Substitutions in a minibinder against a Phytoplasma tRNA methyltransferase

The target is a tRNA methyltransferase from Phytoplasma: MKRIPFIASLTKGYNTVLDIGTDHGLVLKKAFQKGYIQKAIASDLRSKPLLQSQKNLQNYPVTFYLSDGFAKIDQDFDLALICGLGTHTIIKILEQAPNKSKHFVLGAQSKQKYLKQWLSENHFTTLAEYYLFDKFFYSFLKITGIN

The starting binder is: NKEQDKKVVKLIVEIQLKFAEIFDAENYTGDKKLIKKLKKEHKKLVKKFLKYKLTESQIRRLLDEAFKIFVTN

The two are predicted to dock like this:
């Protein structure tokens, strides 16, 4: 299975999905096309990719934030996707989370062993683990924490 | 077979580590010669993996084994 459809499939069963680092918004677009989600929040630190995501998602119920992780996001969500990022960036974003008891899908591009150790030490529970081959071997963790 | 499984698991771990090296090189150094070299090495590892002609079921099982090594070591 290709990476974008796979990540989108992990949103199935959630009502409102936040995609941190949404880039061009293609994961959320796939999730809407498949009917997996009801609404979404798309965020990126970079204005140009976020603008492209607004064009790609213009016909779907999406709120957009130019935000460094959770910094500017003031809407509630059921699941946050934090994928395609380095482990240290993912950790910084998780530290900002307003409610750590939500569900998160993490897709670290490197240093996955360090991420798992940090999650254990910081009271996150791994709910599921996923692996994918699409030119590279990707790993994803679905987690929840404690406030 | 058990011997082949061990070789494939090792190869999966090598490919995952190469992916991490490429990501770090692209994000920290920007050394175009190093990135090109790492991508060529990655391509060779993937070709070696594809020669095993594993089924989807075999790949899923062996990925689970490689993950145990990758995250416990």
């Amino acid at each position: 299975m290709k990476r974008i459809p796979f990540i989108a499939s992990l949103t199935k069963g959630y009502n409102t999905v936040l995609d941190i680092g949404t880039d061009h918004g293609l994961v959320l677009k796939k999730a809407f096309q498949k009917g997996y989600i009801q609404k979404a929040i798309a965020s990126d630190l970079r204005s140009k990719p976020l603008l492209q995501s607004q064009k790609n998602l213009q016909n779907y119920p999406v709120t957009f934030y130019l935000s460094d992780g959770f910094a500017k996001i003031d809407q509630d969500f059921d699941l946050a996707l934090i994928c395609g990022l380095g482990t240290h960036t993912i950790i910084k974003i998780l530290e900002q989370a307003p409610n750590k008891s939500k569900h998160f899908v993490l897709g670290a591009q490197s240093k996955q062993k360090y991420l798992k150790q940090w999650l254990s030490e910081n009271h996150f529970t791994t709910l599921a683990e996923y692996y994918l081959f699409d030119k590279f071997f990707y790993s994803f963790l679905k987690i929840t924490g404690i406030n | 077979n058990k011997e082949q499984d061990k070789k494939v698991v090792k190869l999966i771990v090598e490919i995952q580590l190469k992916f991490a090296e490429i990501f770090d090189a692209e994000n920290y150094t920007g050394d175009k010669k190093l990135i090109k070299k790492l991508k060529k090495e990655h391509k060779k590892l993937v070709k070696k993996f594809l020669k095993y002609k594993l089924t989807e079921s075999q790949i899923r099982r062996l990925l689970d084994e490689a993950f145990k090594i990758f995250v416990t070591n």

All structures and binding effects here are computed rather than measured, so read each as a prediction.

1. The first candidate changes binder aspartate 64 to alanine, on helix 3. The starting design cannot be placed reliably on the target, so the aspartate has no contacts to assign. Predicted binding improves, and this becomes the reference, the best design so far and the basis for the next candidate. Ala64 rests against target Tyr131, whose ring probably suits a nonpolar neighbor better than a carboxylate.

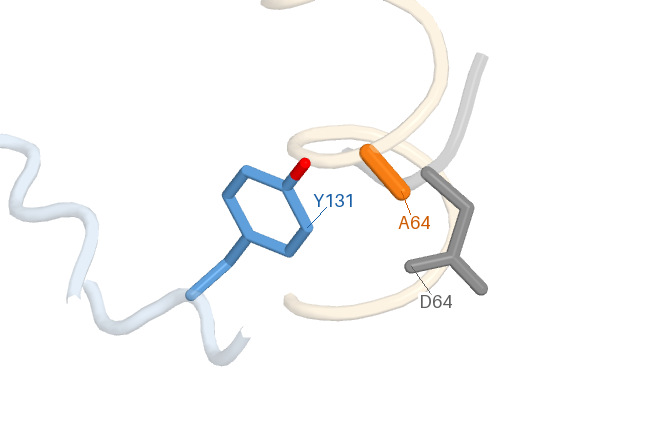
Aspartate 64 to alanine beside target Tyr131, with the old side chain in gray, the new one in orange and the target residue in blue. Throughout, dashed lines are the polar contacts of just the one model drawn; the text counts only contacts that most of the models share.

2. On binder helix 1, Phe19 lies against target Phe136. With phenylalanine 19 to valine, the binder is predicted to grip better, and the substitution is kept. Valine touches the same ring, so the contacts alone do not explain the gain.

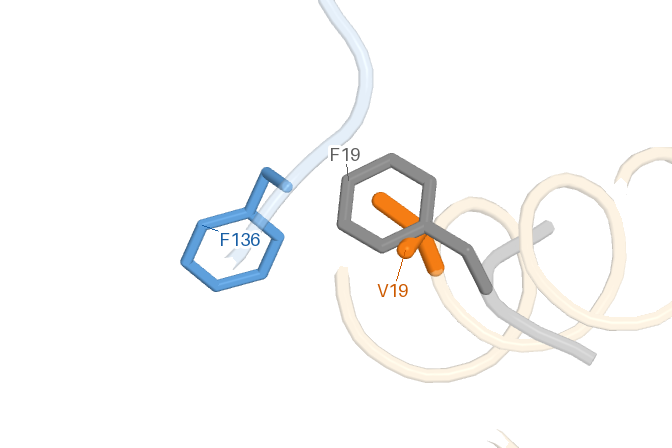
Phenylalanine 19 to valine beside target Phe136.

3. Binder Phe70, on helix 3, only grazes target Lys113. With phenylalanine 70 to isoleucine in place, modeled engagement is far better, making this the reference. Isoleucine also just grazes the lysine, but binder Val71 now meets target Lys113 and Lys116. Removing the bulky ring may let this end of the helix settle closer.

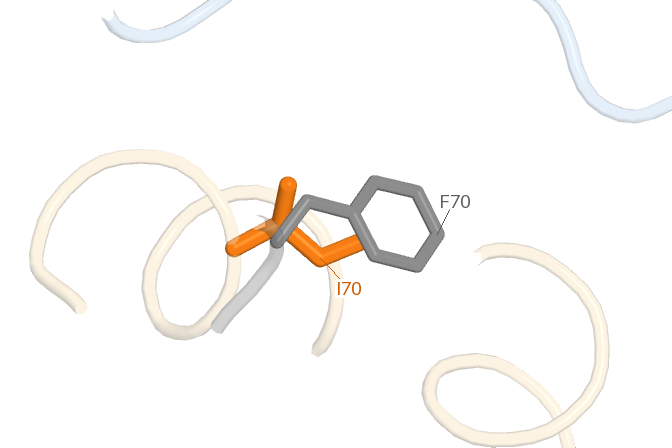
Phenylalanine 70 to isoleucine, with no target residue near enough to draw.

4. Binder Leu63, on helix 3, sits among target Tyr131, Leu132 and Phe137. Changing leucine 63 to histidine is predicted to be highly detrimental, so the reference stands. The candidate has no reliable placement on the target. Possibly the interface, as it stands here, depends too much on that nonpolar contact to accept a polar ring.

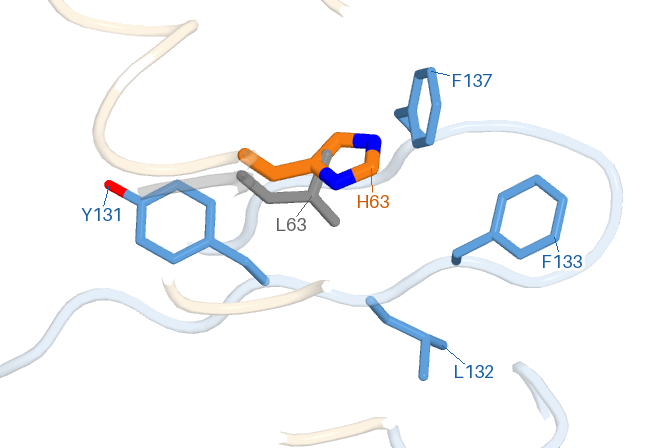
Leucine 63 to histidine, laid onto the reference pose, with target Tyr131, Leu132, Phe133 and Phe137.

5. This candidate combines valine 19 to glutamine, arginine 60 to tyrosine, leucine 63 to methionine and alanine 64 to isoleucine. In the current reference, Val19 has no lasting contact; on helix 3, Arg60 touches target Phe6, Leu63 touches target Tyr131, Leu132 and Phe137, and Ala64 touches Tyr131. Predicted binding improves greatly, and all four carry forward. Gln19 lies on target Phe136 and hydrogen-bonds to the Phe137 backbone, Tyr60 and Ile64 meet target Tyr131, and Met63 adds target Phe133. Binder Ala20 and Phe23 also reach target loops, while binder Gln16 and Glu56 each lose a contact. Wider coverage of the aromatic surface and the new hydrogen bond plausibly help, but no single substitution can take the credit.

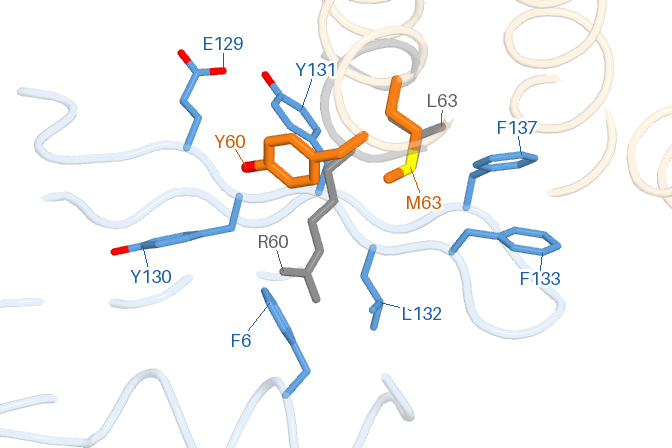
Leucine 63 to methionine and arginine 60 to tyrosine, with target Phe6, Glu129 through Phe133, and Phe137.

6. Binder Ile64 leans on target Tyr131. With isoleucine 64 to alanine, the expected grip is about the same, and the reference keeps isoleucine. Alanine still reaches the tyrosine, which suggests that the extra bulk contributes little to the previous gain.

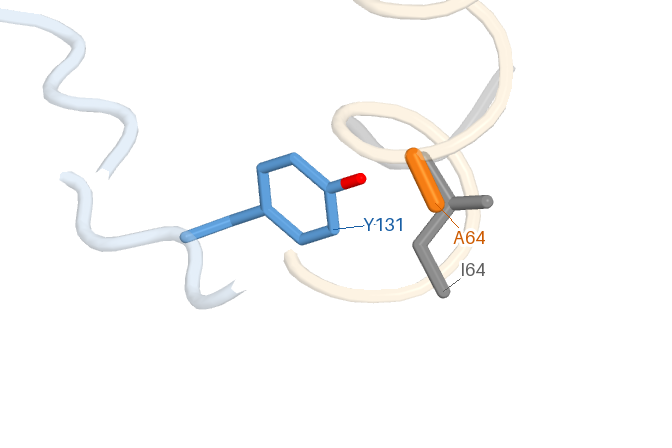
Isoleucine 64 to alanine beside target Tyr131.

7. Binder Ile15, on helix 1, touches target Phe137. With isoleucine 15 to leucine in place, the target is predicted to be engaged less well, so isoleucine stays. Leucine keeps that contact, but others shift: binder Met63 loses target Phe133, and binder Phe67 trades target Tyr138 for Gln112. The different branching may disturb how the helices sit together.

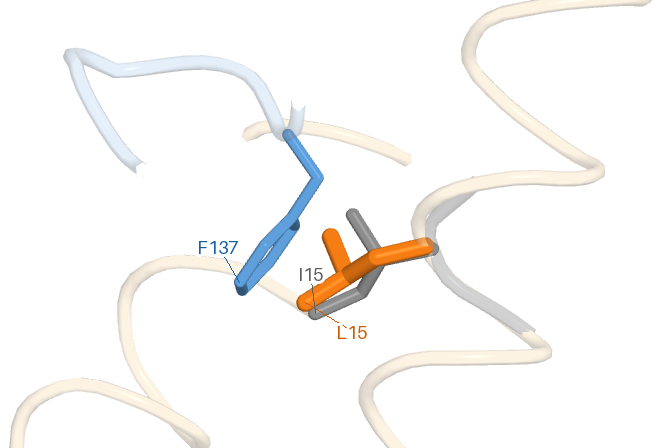
Isoleucine 15 to leucine beside target Phe137.

8. Binder Met63 contacts target Tyr131, Leu132, Phe133 and Phe137. Changing methionine 63 to phenylalanine is predicted to be neutral and is not adopted. The ring exchanges target Phe133 for Tyr138, while binder Phe67 loses target Phe137 and Tyr138 and gains Gln112. Packing seems to be redistributed with no net benefit.

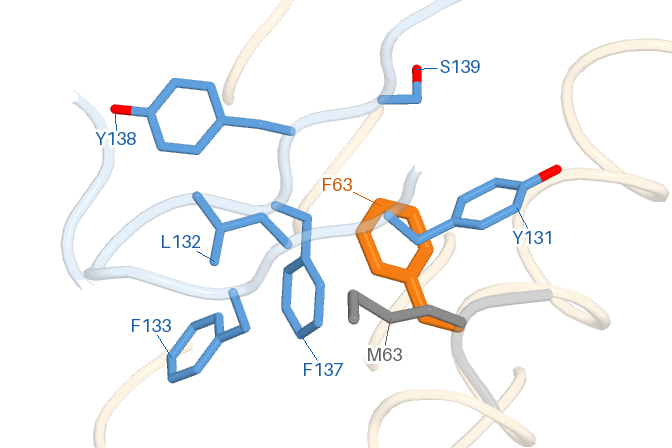
Methionine 63 to phenylalanine, with target Tyr131 through Phe133 and Phe137 through Ser139.

9. Next come phenylalanine 23 to tyrosine, methionine 63 to glutamate and valine 71 to leucine. Phe23, on helix 1, covers target Leu85, Gly86 and Gln109; Met63 occupies the aromatic patch; Val71 touches target Gln112, Lys113 and Lys116. Predicted binding weakens sharply, and none is kept. Tyr23 and Glu63 hydrogen-bond to the target backbone at Gly86 and Leu132, respectively, but Leu71 misses target Lys113 and binder Asp24 loses its salt bridge to target Lys111. Burying a charge among nonpolar residues is a likely cost, although this candidate does not isolate it.

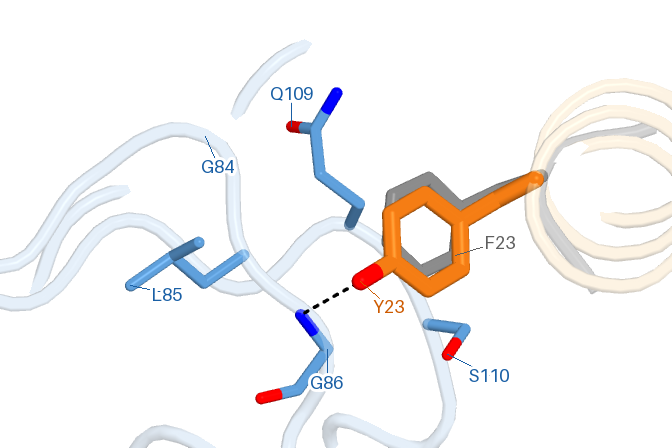
Phenylalanine 23 to tyrosine, with target Gly84, Leu85, Gly86, Gln109 and Ser110.

10. Binder Gln16, on helix 1, hydrogen-bonds to target Gln112. With glutamine 16 to glutamate, the modeled grip is much the same, and the reference is retained. Glutamate preserves the bond, presumably because either side chain can accept one from the target's amide.

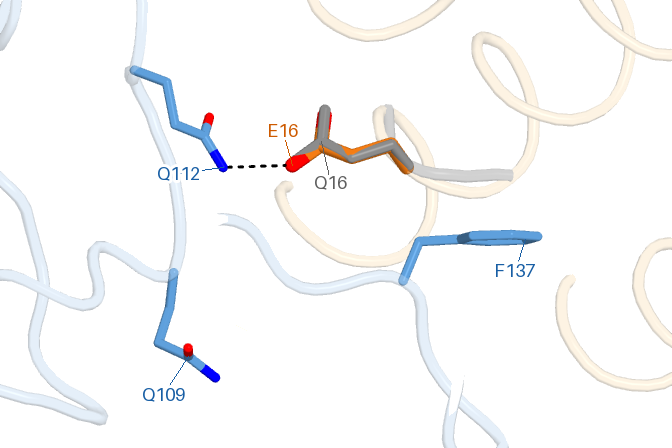
Glutamine 16 to glutamate, with target Gln109, Gln112 and Phe137.

11. This candidate changes glutamine 16 to methionine, tyrosine 60 to isoleucine and methionine 63 to histidine. The old residues contact target Gln112, Tyr131 and the aromatic patch, respectively. With these in place, predicted engagement is better, and the candidate becomes the reference. Met16 lies against target Phe137, Ile60 only brushes target Tyr131, and His63 sits among target Tyr131, Phe137 and Tyr138 while hydrogen-bonding to Ser139. Binder Phe67 shifts onto target Gln112 and Leu141. Given candidate 4, histidine's value here apparently depends on the surrounding binder residues, though the gain belongs to the set as a whole.

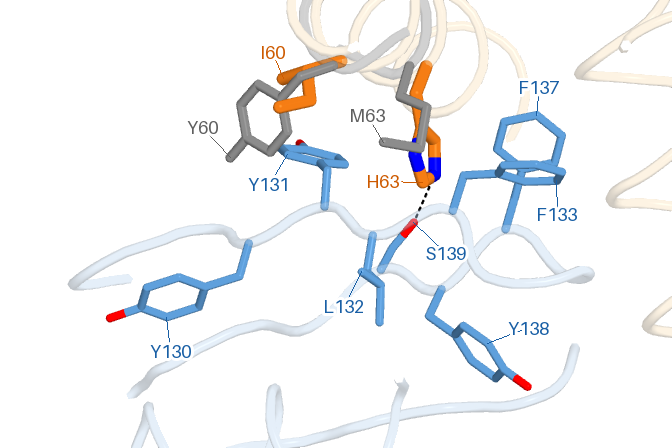
Methionine 63 to histidine and tyrosine 60 to isoleucine, with target Tyr130 through Phe133 and Phe137 through Ser139.

12. Here the substitutions are isoleucine 64 to phenylalanine, valine 71 to aspartate and asparagine 73 to tyrosine. Ile64 touches target Tyr131, Val71 lies on the target helix, and the backbone of terminal Asn73 hydrogen-bonds to target Lys113. The set is predicted to be detrimental and is dropped. Phe64 still meets the tyrosine, but neither Asp71 nor Tyr73 holds a contact. Aspartate might look attractive near lysines, yet valine probably fits their hydrocarbon stems better. The individual effects remain unresolved.

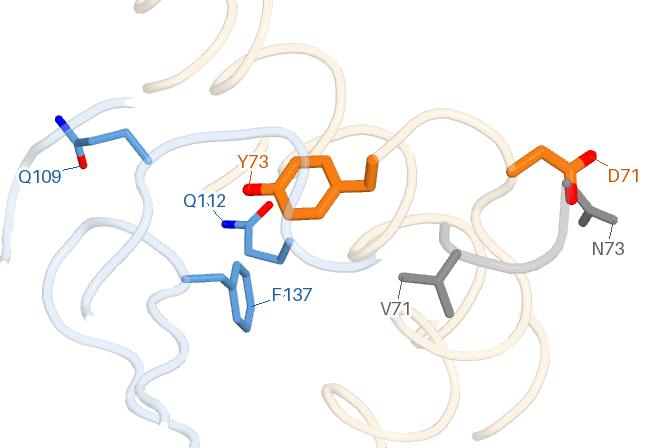
Valine 71 to aspartate and asparagine 73 to tyrosine, with the old binder laid onto the new pose, and target Gln109, Gln112 and Phe137.

13. Changing histidine 63 to glutamine replaces the residue that touches target Tyr131, Phe137 and Tyr138 and bonds to Ser139. Predicted binding is essentially unchanged, so histidine stays. Glutamine keeps the first two rings and hydrogen-bonds to the target backbone at Leu132 and Tyr138. One uncharged polar arrangement seems able to stand in for another.

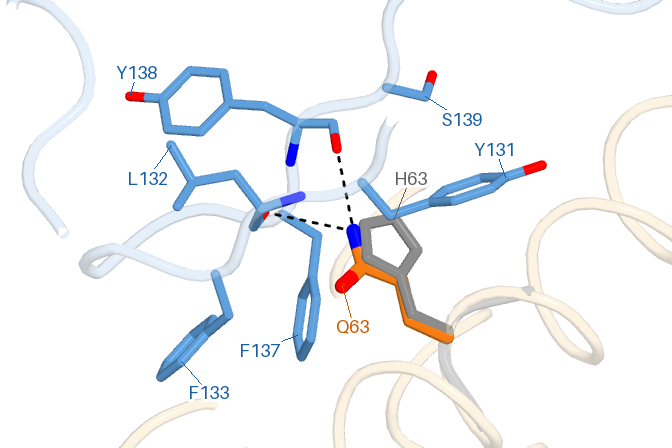
Histidine 63 to glutamine, with target Tyr131 through Phe133 and Phe137 through Ser139.

14. Each binder helix gets a substitution: isoleucine 12 to methionine, leucine 50 to glutamate and valine 71 to isoleucine. The old residues touch target Phe137, Phe133 and the helix bearing Lys113, respectively. The binder is expected to grip about as well as before, and the reference stands. Met12 and Ile71 preserve their contacts, while Glu50 hardly reaches target Phe133. That contact may be dispensable, or the other substitutions may compensate.

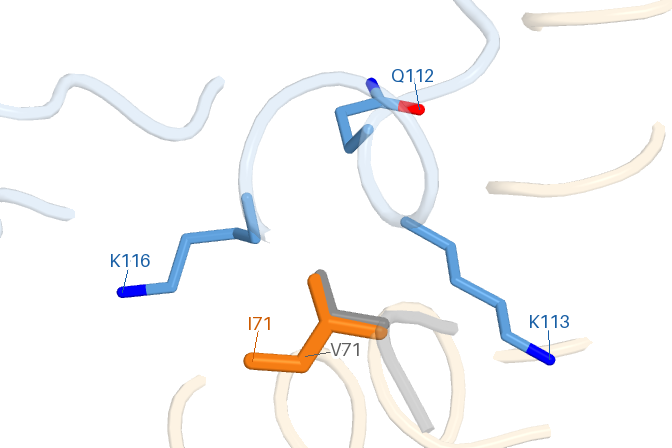
Valine 71 to isoleucine, with target Gln112, Lys113 and Lys116.

15. Binder Ile70 skims target Gln112 and Lys113. With isoleucine 70 to methionine in place, computed engagement roughly matches the reference, which is retained. Methionine makes fuller contact with target Gln112, while binder Phe67 loses target Leu141, and these changes may offset each other.

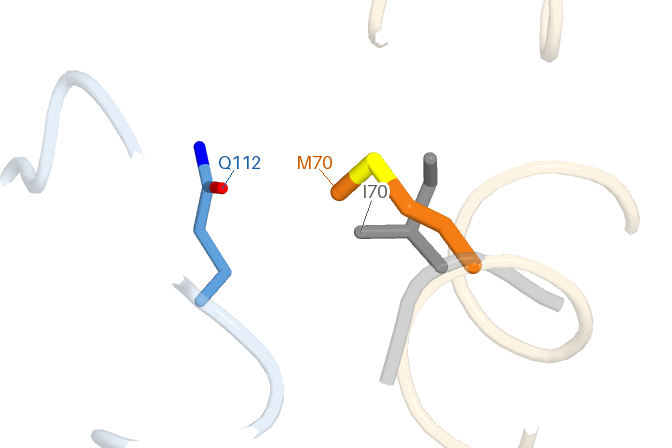
Isoleucine 70 to methionine beside target Gln112.

16. This candidate combines alanine 20 to arginine, aspartate 24 to phenylalanine, histidine 42 to tyrosine and histidine 63 to phenylalanine. On helix 1, Ala20 touches target Ser110, and Asp24 bonds to that serine and pairs with target Lys111. His42, on helix 2, meets target Phe136, and His63 bonds to target Ser139. The combination is predicted to harm binding and is not kept. Tyr42 adds a hydrogen bond to the backbone of target Lys135, but Arg20 makes only glancing contact, Phe24 has no stable partner, and Phe63 lacks the serine bond. Losing polar pairings and placing arginine near a lysine could both contribute.

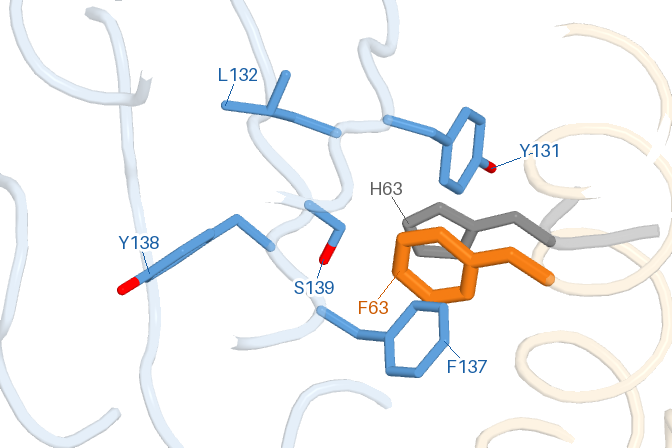
Histidine 63 to phenylalanine, with target Tyr131, Leu132, Phe137, Tyr138 and Ser139.

The best design overall is candidate 11, with a confidently modeled interface and far better predicted binding than the start: NKEQDKKVVKLIVEIMLKQAEIFDAENYTGDKKLIKKLKKEHKKLVKKFLKYKLTESQIIRLHIEAFKIIVTN

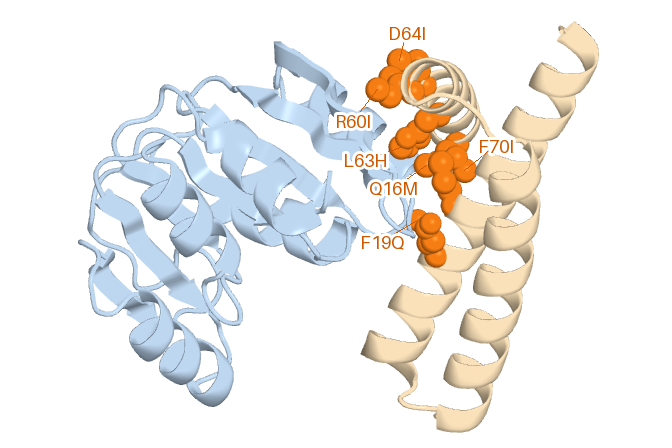
The final complex, with the target in pale blue, the binder in pale orange and side chains that differ from the start as orange spheres.

The predictions favor a largely nonpolar face over target Tyr131, Phe133, Phe136 and Phe137. Binder Ile12, Ile15 and Met16 gather around target Phe137, with isoleucine preferred to leucine at 15, and binder Val46, Phe49 and Leu50 cover target Phe133. Binder position 64 does well with alanine or isoleucine. Position 63 accepts several uncharged side chains, although histidine suits only some backgrounds.

Around that core, the favored binder places Phe23 on target Leu85 and Gly86, and Phe67 and a branched nonpolar residue at 71 against the target helix. Its polar residues have specific partners: Gln19 with the backbone of target Phe137, Asp24 with target Ser110 and Lys111, and His63 with target Ser139. In the binder, the models argue against aspartate at 64 and phenylalanine at 19 or 70. More tentatively, since the evidence comes from combined substitutions, they disfavor acidic residues at 63 or 71 and giving up the Asp24 salt bridge.